# Shaping a nanobody against methylmalonyl-CoA epimerase

The target was methylmalonyl-CoA epimerase, the enzyme that interconverts the two epimers of methylmalonyl-CoA.

Target sequence: MEKAEVKSVHEVVLAVKDAEKAVSLYEELFGLKFTLSWELPWEKMRVRAAMIGETQFHIVESTSPDGVIAKFIEKKGEGIHHICFKVKGLKEMIERFKEKGVRLVPENPISVGNVSYIFLHPSSTYGVLIELIEEG

Starting nanobody: QVQLVESGGGLVQSGDSLRLSCTASGRISSFFSTGWYRQAPGKRRELVADIVLGFGFNYADSVKGRFTISRDNTKDTVYLQMNSLKPEDTAVYYCNAHDSYGEDEYWGKGTQVTVSS

The site on the target combined nonpolar side chains, including W42, F72, V105, I110, F119 and L129, with charged ones such as E43, D66, K75 and K76. Both chains are numbered sequentially, without an antibody numbering scheme. All structures, and all gains or losses in binding, were computed and never checked by experiment. Each design was compared with its parent, the best nanobody up to that point.

## The three binding loops

The first design changed H to Y at position 98, in CDR3, and was predicted to boost binding. Both rings rested on target V105, which the larger tyrosine may have covered better. Binder N58 also gained a hydrogen bond to target Y117. Y98 was carried forward.

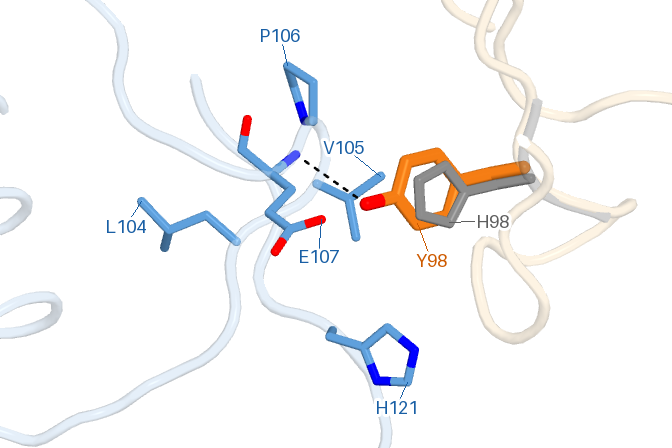
H to Y at position 98, with the old side chain gray, the new one orange, and target residues including V105 and H121 blue. Each close-up shows one of several predicted models, with close polar atoms joined by dashes; the discussion ignores those that don't recur across predictions.

Combining R to F at position 27, S to L at 30 and F to G at 55 underperformed badly in silico. In the parent, CDR1 residues R27 and S30 both touched target D66. The variant could not be placed reliably, so the responsible change remained unknown.

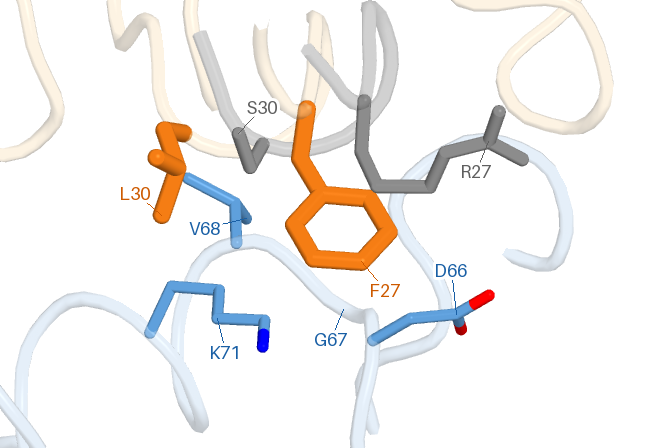
R to F at position 27 and S to L at 30, near target D66 and K71.

Changing D to Q at position 99 was predicted to diminish binding sharply. The aspartate had formed a salt bridge with target K75, which a neutral amide cannot reproduce, but without a dependable model of the complex this explanation stayed tentative.

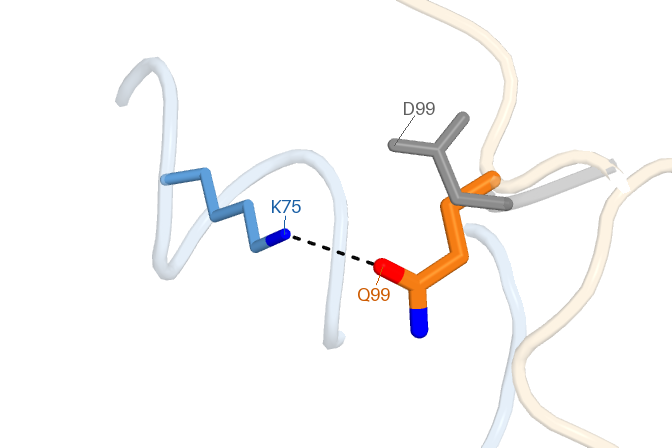
D to Q at position 99, beside target K75.

A design with T to V at position 34, D to P at 50 and F to G at 55 far outperformed the parent in silico, and replaced it. In CDR2, D50 had only grazed the target, whereas proline settled against target P106 and I110, plausibly a better match for that nonpolar patch. Glycine gave up the ring's packing on target Y117, F119, E131 and I133, and position 34 made no lasting contact either way. No change could be credited alone.

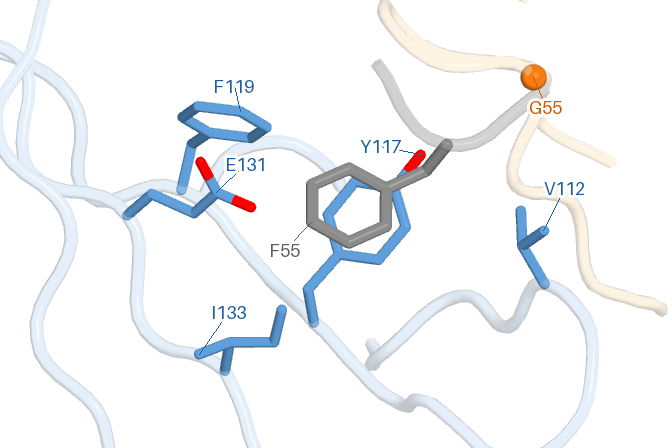
F to G at position 55, with target V112, Y117 and F119.

## CDR3 and CDR1 along the target helices

Changing Y to L at position 101 greatly diminished predicted binding. The tyrosine had lain against target F72, K76, H81, P122 and L129 and hydrogen-bonded to the backbone of G127 and L129. Leucine reached only target F72, K75 and K76, and binder D104 lost its salt bridge to K75. The shorter, nonpolar side chain apparently offered nothing to offset these losses.

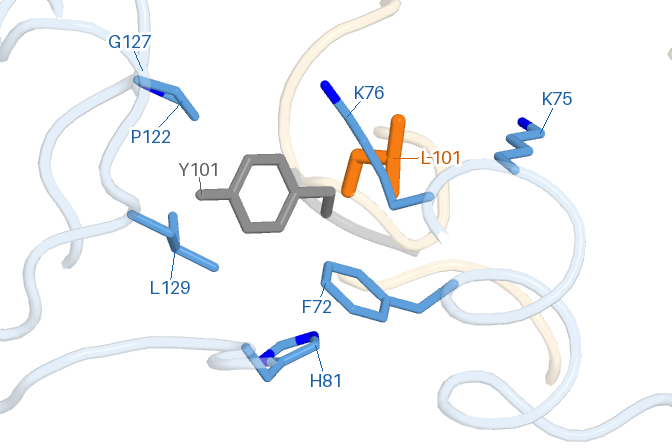
Y to L at position 101, among target F72, H81, G127 and L129.

Changing S to N at position 29, S to H at 30 and G to P at 56 fell far below the parent in silico. Binder S29 had hydrogen-bonded to target K44, and the G56 backbone to target Y117. Proline may have distorted that backbone, although no trustworthy structure emerged to show it.

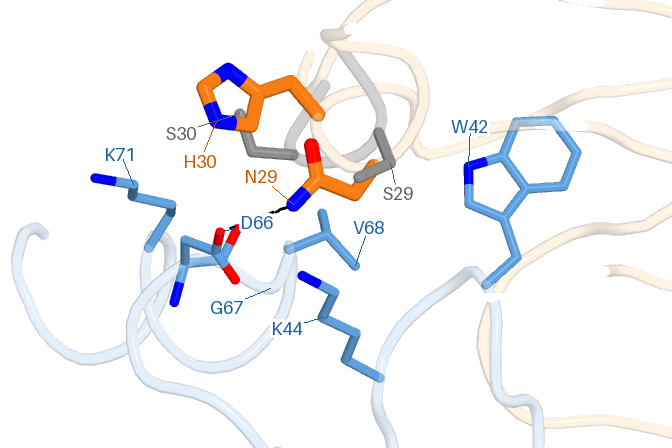
S to N at position 29 and S to H at 30, near target W42, K44 and D66.

On its own, S to L at position 29 was predicted to weaken binding severely. Serine had touched target W42 while hydrogen-bonding to K44. Leucine instead lay on target K44 and D66 and made a backbone bond to V68, suggesting that its bulk displaced CDR1.

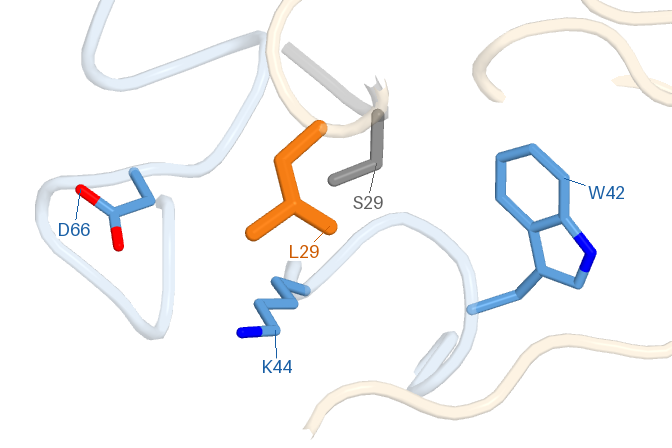
S to L at position 29, with target W42, K44 and D66.

## The target strands and neighbouring lysines

The design with F to L at position 32, G to F at 55 and N to D at 58 underperformed in silico. Leucine kept contact with target F119 and L129 but lost H81 and V105, and the restored F55 hardly reached the surface. Position 58 lost its hold on target P109 and I110, and binder F57 its backbone bond to target S111, so a loosened CDR2 may have contributed.

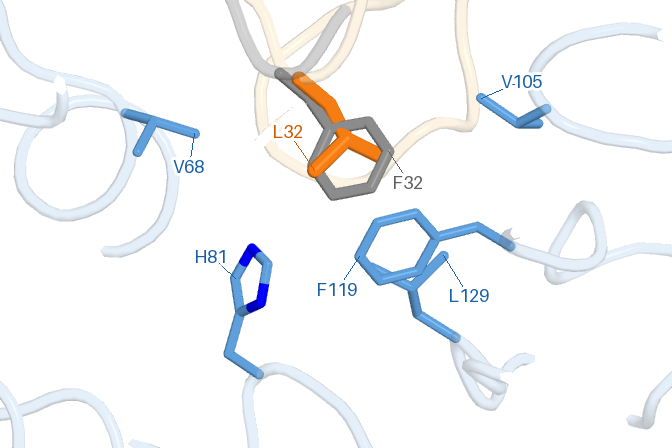
F to L at position 32, facing target H81, V105, F119 and L129.

Predicted binding dropped steeply with V to I at position 52, S to T at 100 and Y to A at 101. In the parent, V52 sat on target P106, I110 and F119, and S100 nestled against target V68, K71 and F72. Alanine could not fill the tyrosine's space, but the variant's placement was too uncertain to assign blame.

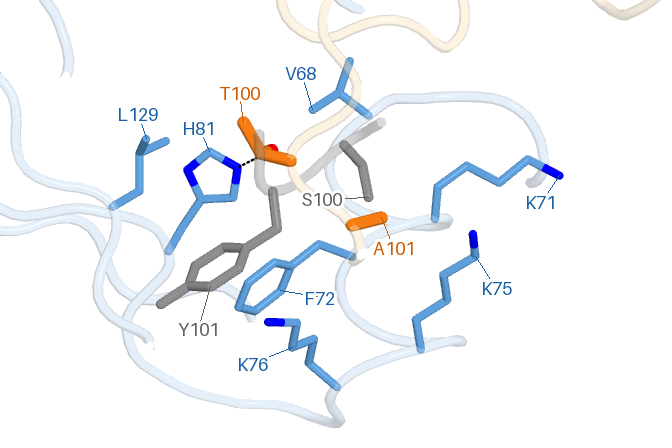
S to T at position 100 and Y to A at 101, near target V68, F72 and H81.

Together, S to P at position 29, F to Y at 32 and Y to A at 101 underperformed heavily in silico. They removed hydrogen-bonding side chains at 29 and 101 and added a hydroxyl to a ring facing mostly nonpolar target residues. No reliable complex was obtained to distinguish these effects.

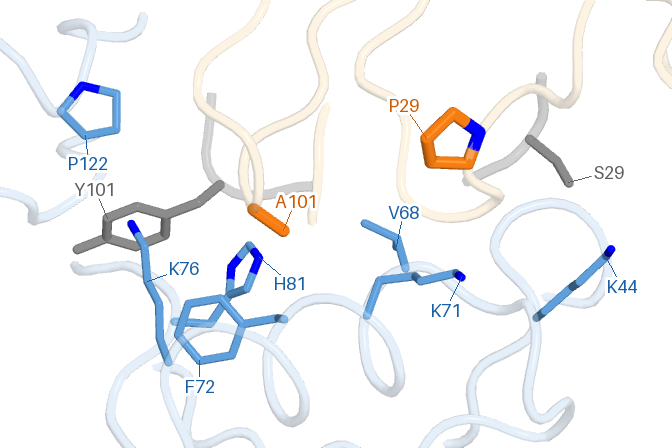
S to P at position 29 and Y to A at 101, with target K44, F72 and H81.

Changing F to H at position 31 and S to R at 100 was expected to diminish binding greatly. Binder F31 had merely brushed target V68, whereas S100 fitted closely enough to hydrogen-bond with the target F72 backbone. Arginine was perhaps too large there, though the variant had no well-defined binding mode.

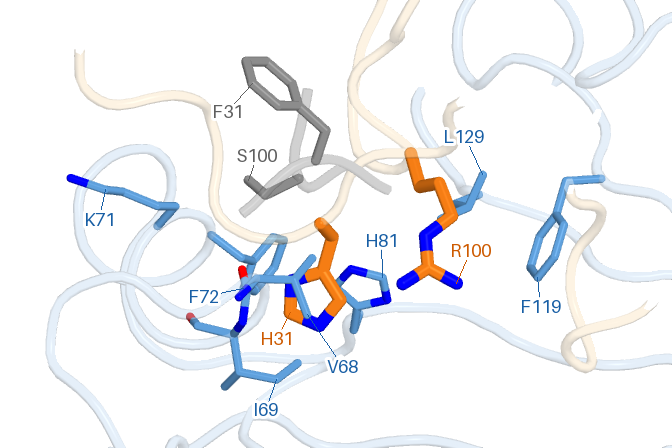
F to H at position 31 and S to R at 100, laid onto the parent's pose near target V68, F72 and H81.

Pairing F to L at position 32 with D to G at 99 was predicted to boost binding greatly, and this design became the parent. Leucine again kept only target F119 and L129, and glycine surrendered the salt bridge to target K75. Elsewhere, binder L53 gained packing on target F119, and binder E103 on target H121 and P122. Glycine may have let CDR3 settle more closely, although neither change was isolated. The bridge was dispensable here, so lost charge alone seemed an incomplete explanation for the earlier glutamine result.

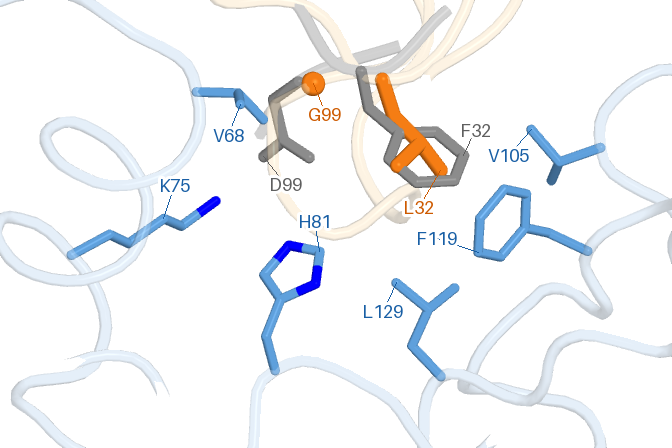
F to L at position 32 and D to G at 99, with target K75, F119 and L129.

## CDR2 and its surroundings

Changing S to E at position 29, L to I at 53 and S to P at 100 diminished predicted binding. Glutamate left target W42 and approached the like-charged D66, while proline lost the hydrogen bond to the target F72 backbone. Either could have been costly. Isoleucine kept leucine's contacts and added target V68.

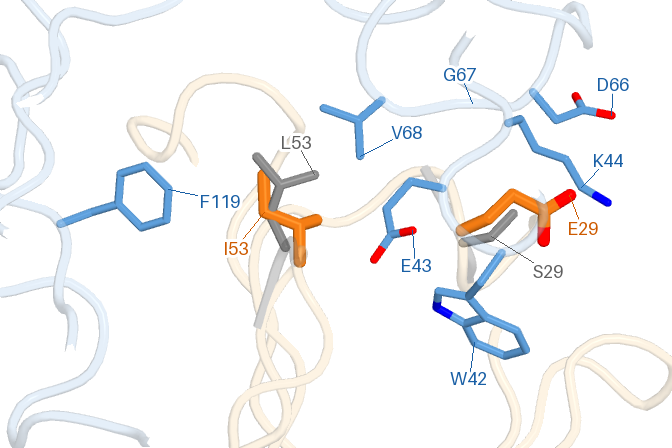
S to E at position 29 and L to I at 53, near target W42, E43 and D66.

A large computed loss followed P to L at position 50, L to I at 53 and N to Y at 58. Positions 50 and 58 both let go of target I110, and tyrosine lay on target N108 without asparagine's bond to the P109 backbone. Extra packing by isoleucine on target M45 and V68 apparently did not compensate.

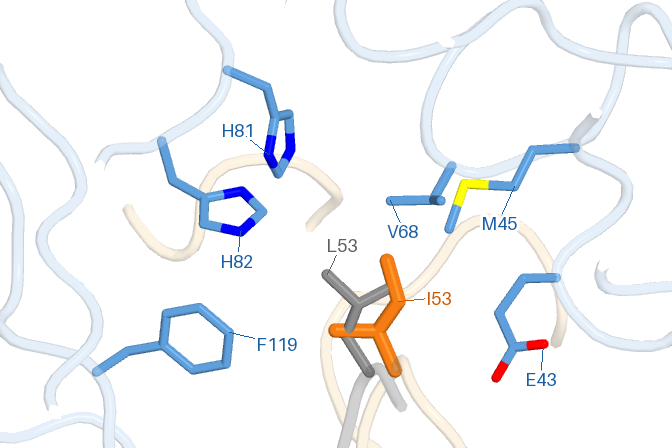
L to I at position 53, among target E43, M45, V68 and F119.

## The CDR3 tip

Changing E to H at position 103 was predicted to diminish binding drastically. Glutamate had formed a salt bridge with target K76 and rested against H121 and P122. A largely neutral histidine probably could not replace that pairing, though its own contacts could not be modelled with confidence.

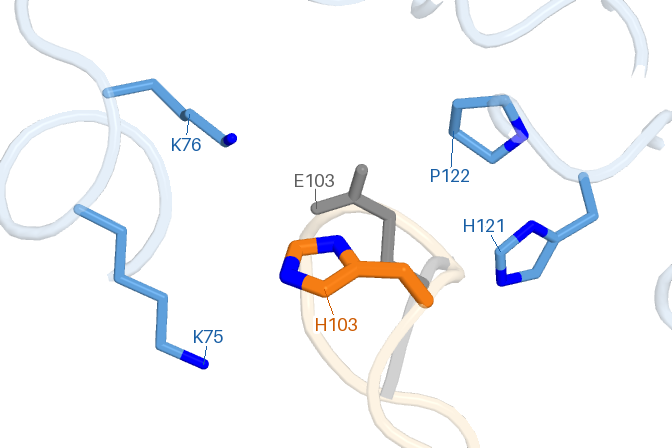
E to H at position 103, beside target K76, H121 and P122.

The combination of S to Y at position 29, L to F at 53 and Y to V at 101 underperformed in silico. Position 29 again moved from target W42 toward K44 and D66, and phenylalanine traded target F119 for M45 and V68. Valine, like leucine before it, lacked the bonds to target G127 and L129. Any of these shifts might have mattered.

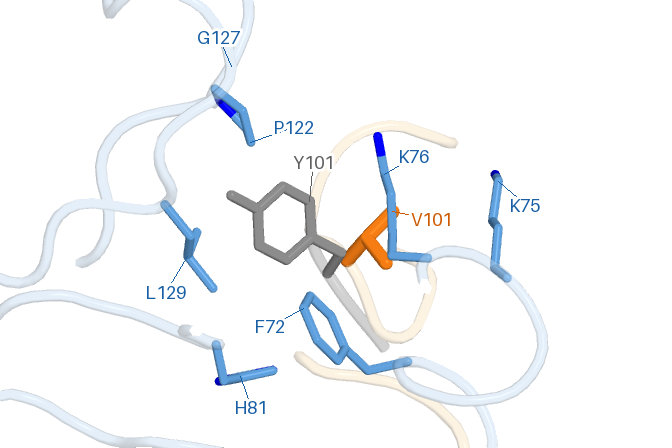
Y to V at position 101, with target F72, K76, G127 and L129.

Changing F to L at position 57 and Y to D at 101 left predicted binding about level, and the parent was retained. Position 57 kept its backbone bond to target S111. Aspartate lost the tyrosine's hydrogen bonds but formed salt bridges with target K75 and K76, which may have supplied the compensation that leucine and valine could not.

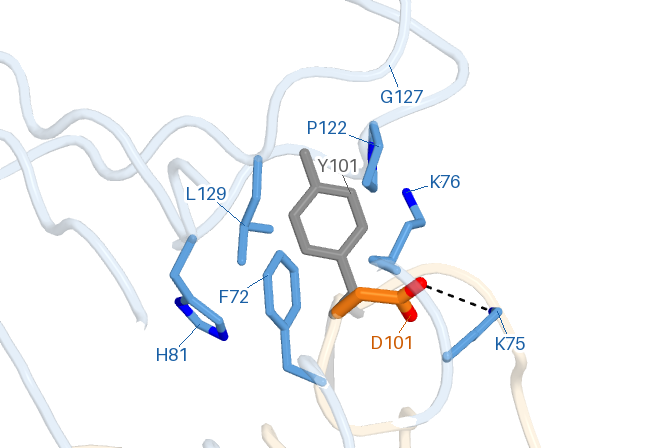
Y to D at position 101, near target F72, K75 and K76.

## The interface as a whole

The best design far outperformed the starting nanobody in silico and had a confidently modelled interface. It carried F to L at position 32, T to V at 34, D to P at 50, F to G at 55, H to Y at 98 and D to G at 99.

Final sequence: QVQLVESGGGLVQSGDSLRLSCTASGRISSFLSVGWYRQAPGKRRELVAPIVLGGGFNYADSVKGRFTISRDNTKDTVYLQMNSLKPEDTAVYYCNAYGSYGEDEYWGKGTQVTVSS

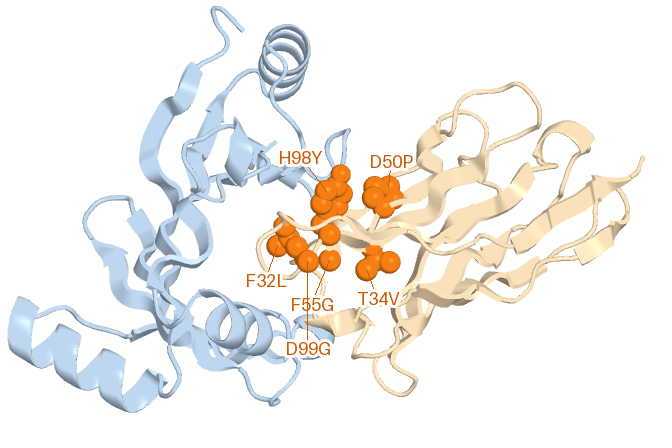
The final complex, with the target pale blue, the binder pale orange and the changed side chains as orange spheres.

The predictions favored compact nonpolar side chains over the target's P106, I110, F119 and L129, supplied by binder L32, P50, V52 and L53, with N58 bonding to the adjacent target backbone. In CDR3 they favored tyrosine at 98, a small hydrogen-bonding serine at 100, and acidic residues at 103 to 105 facing target K76, K75 and R103. Position 101 seemed to need polar interactions as well as packing, through tyrosine's hydrogen bonds or possibly aspartate's salt bridges. Glycines at 55 and 99, like L32, V34 and P50, were favored only in combinations. The predictions argued against bulk at 29, aliphatic residues at 101, glutamine at 99, histidine at 103 and, less directly, replacing S100 or N58.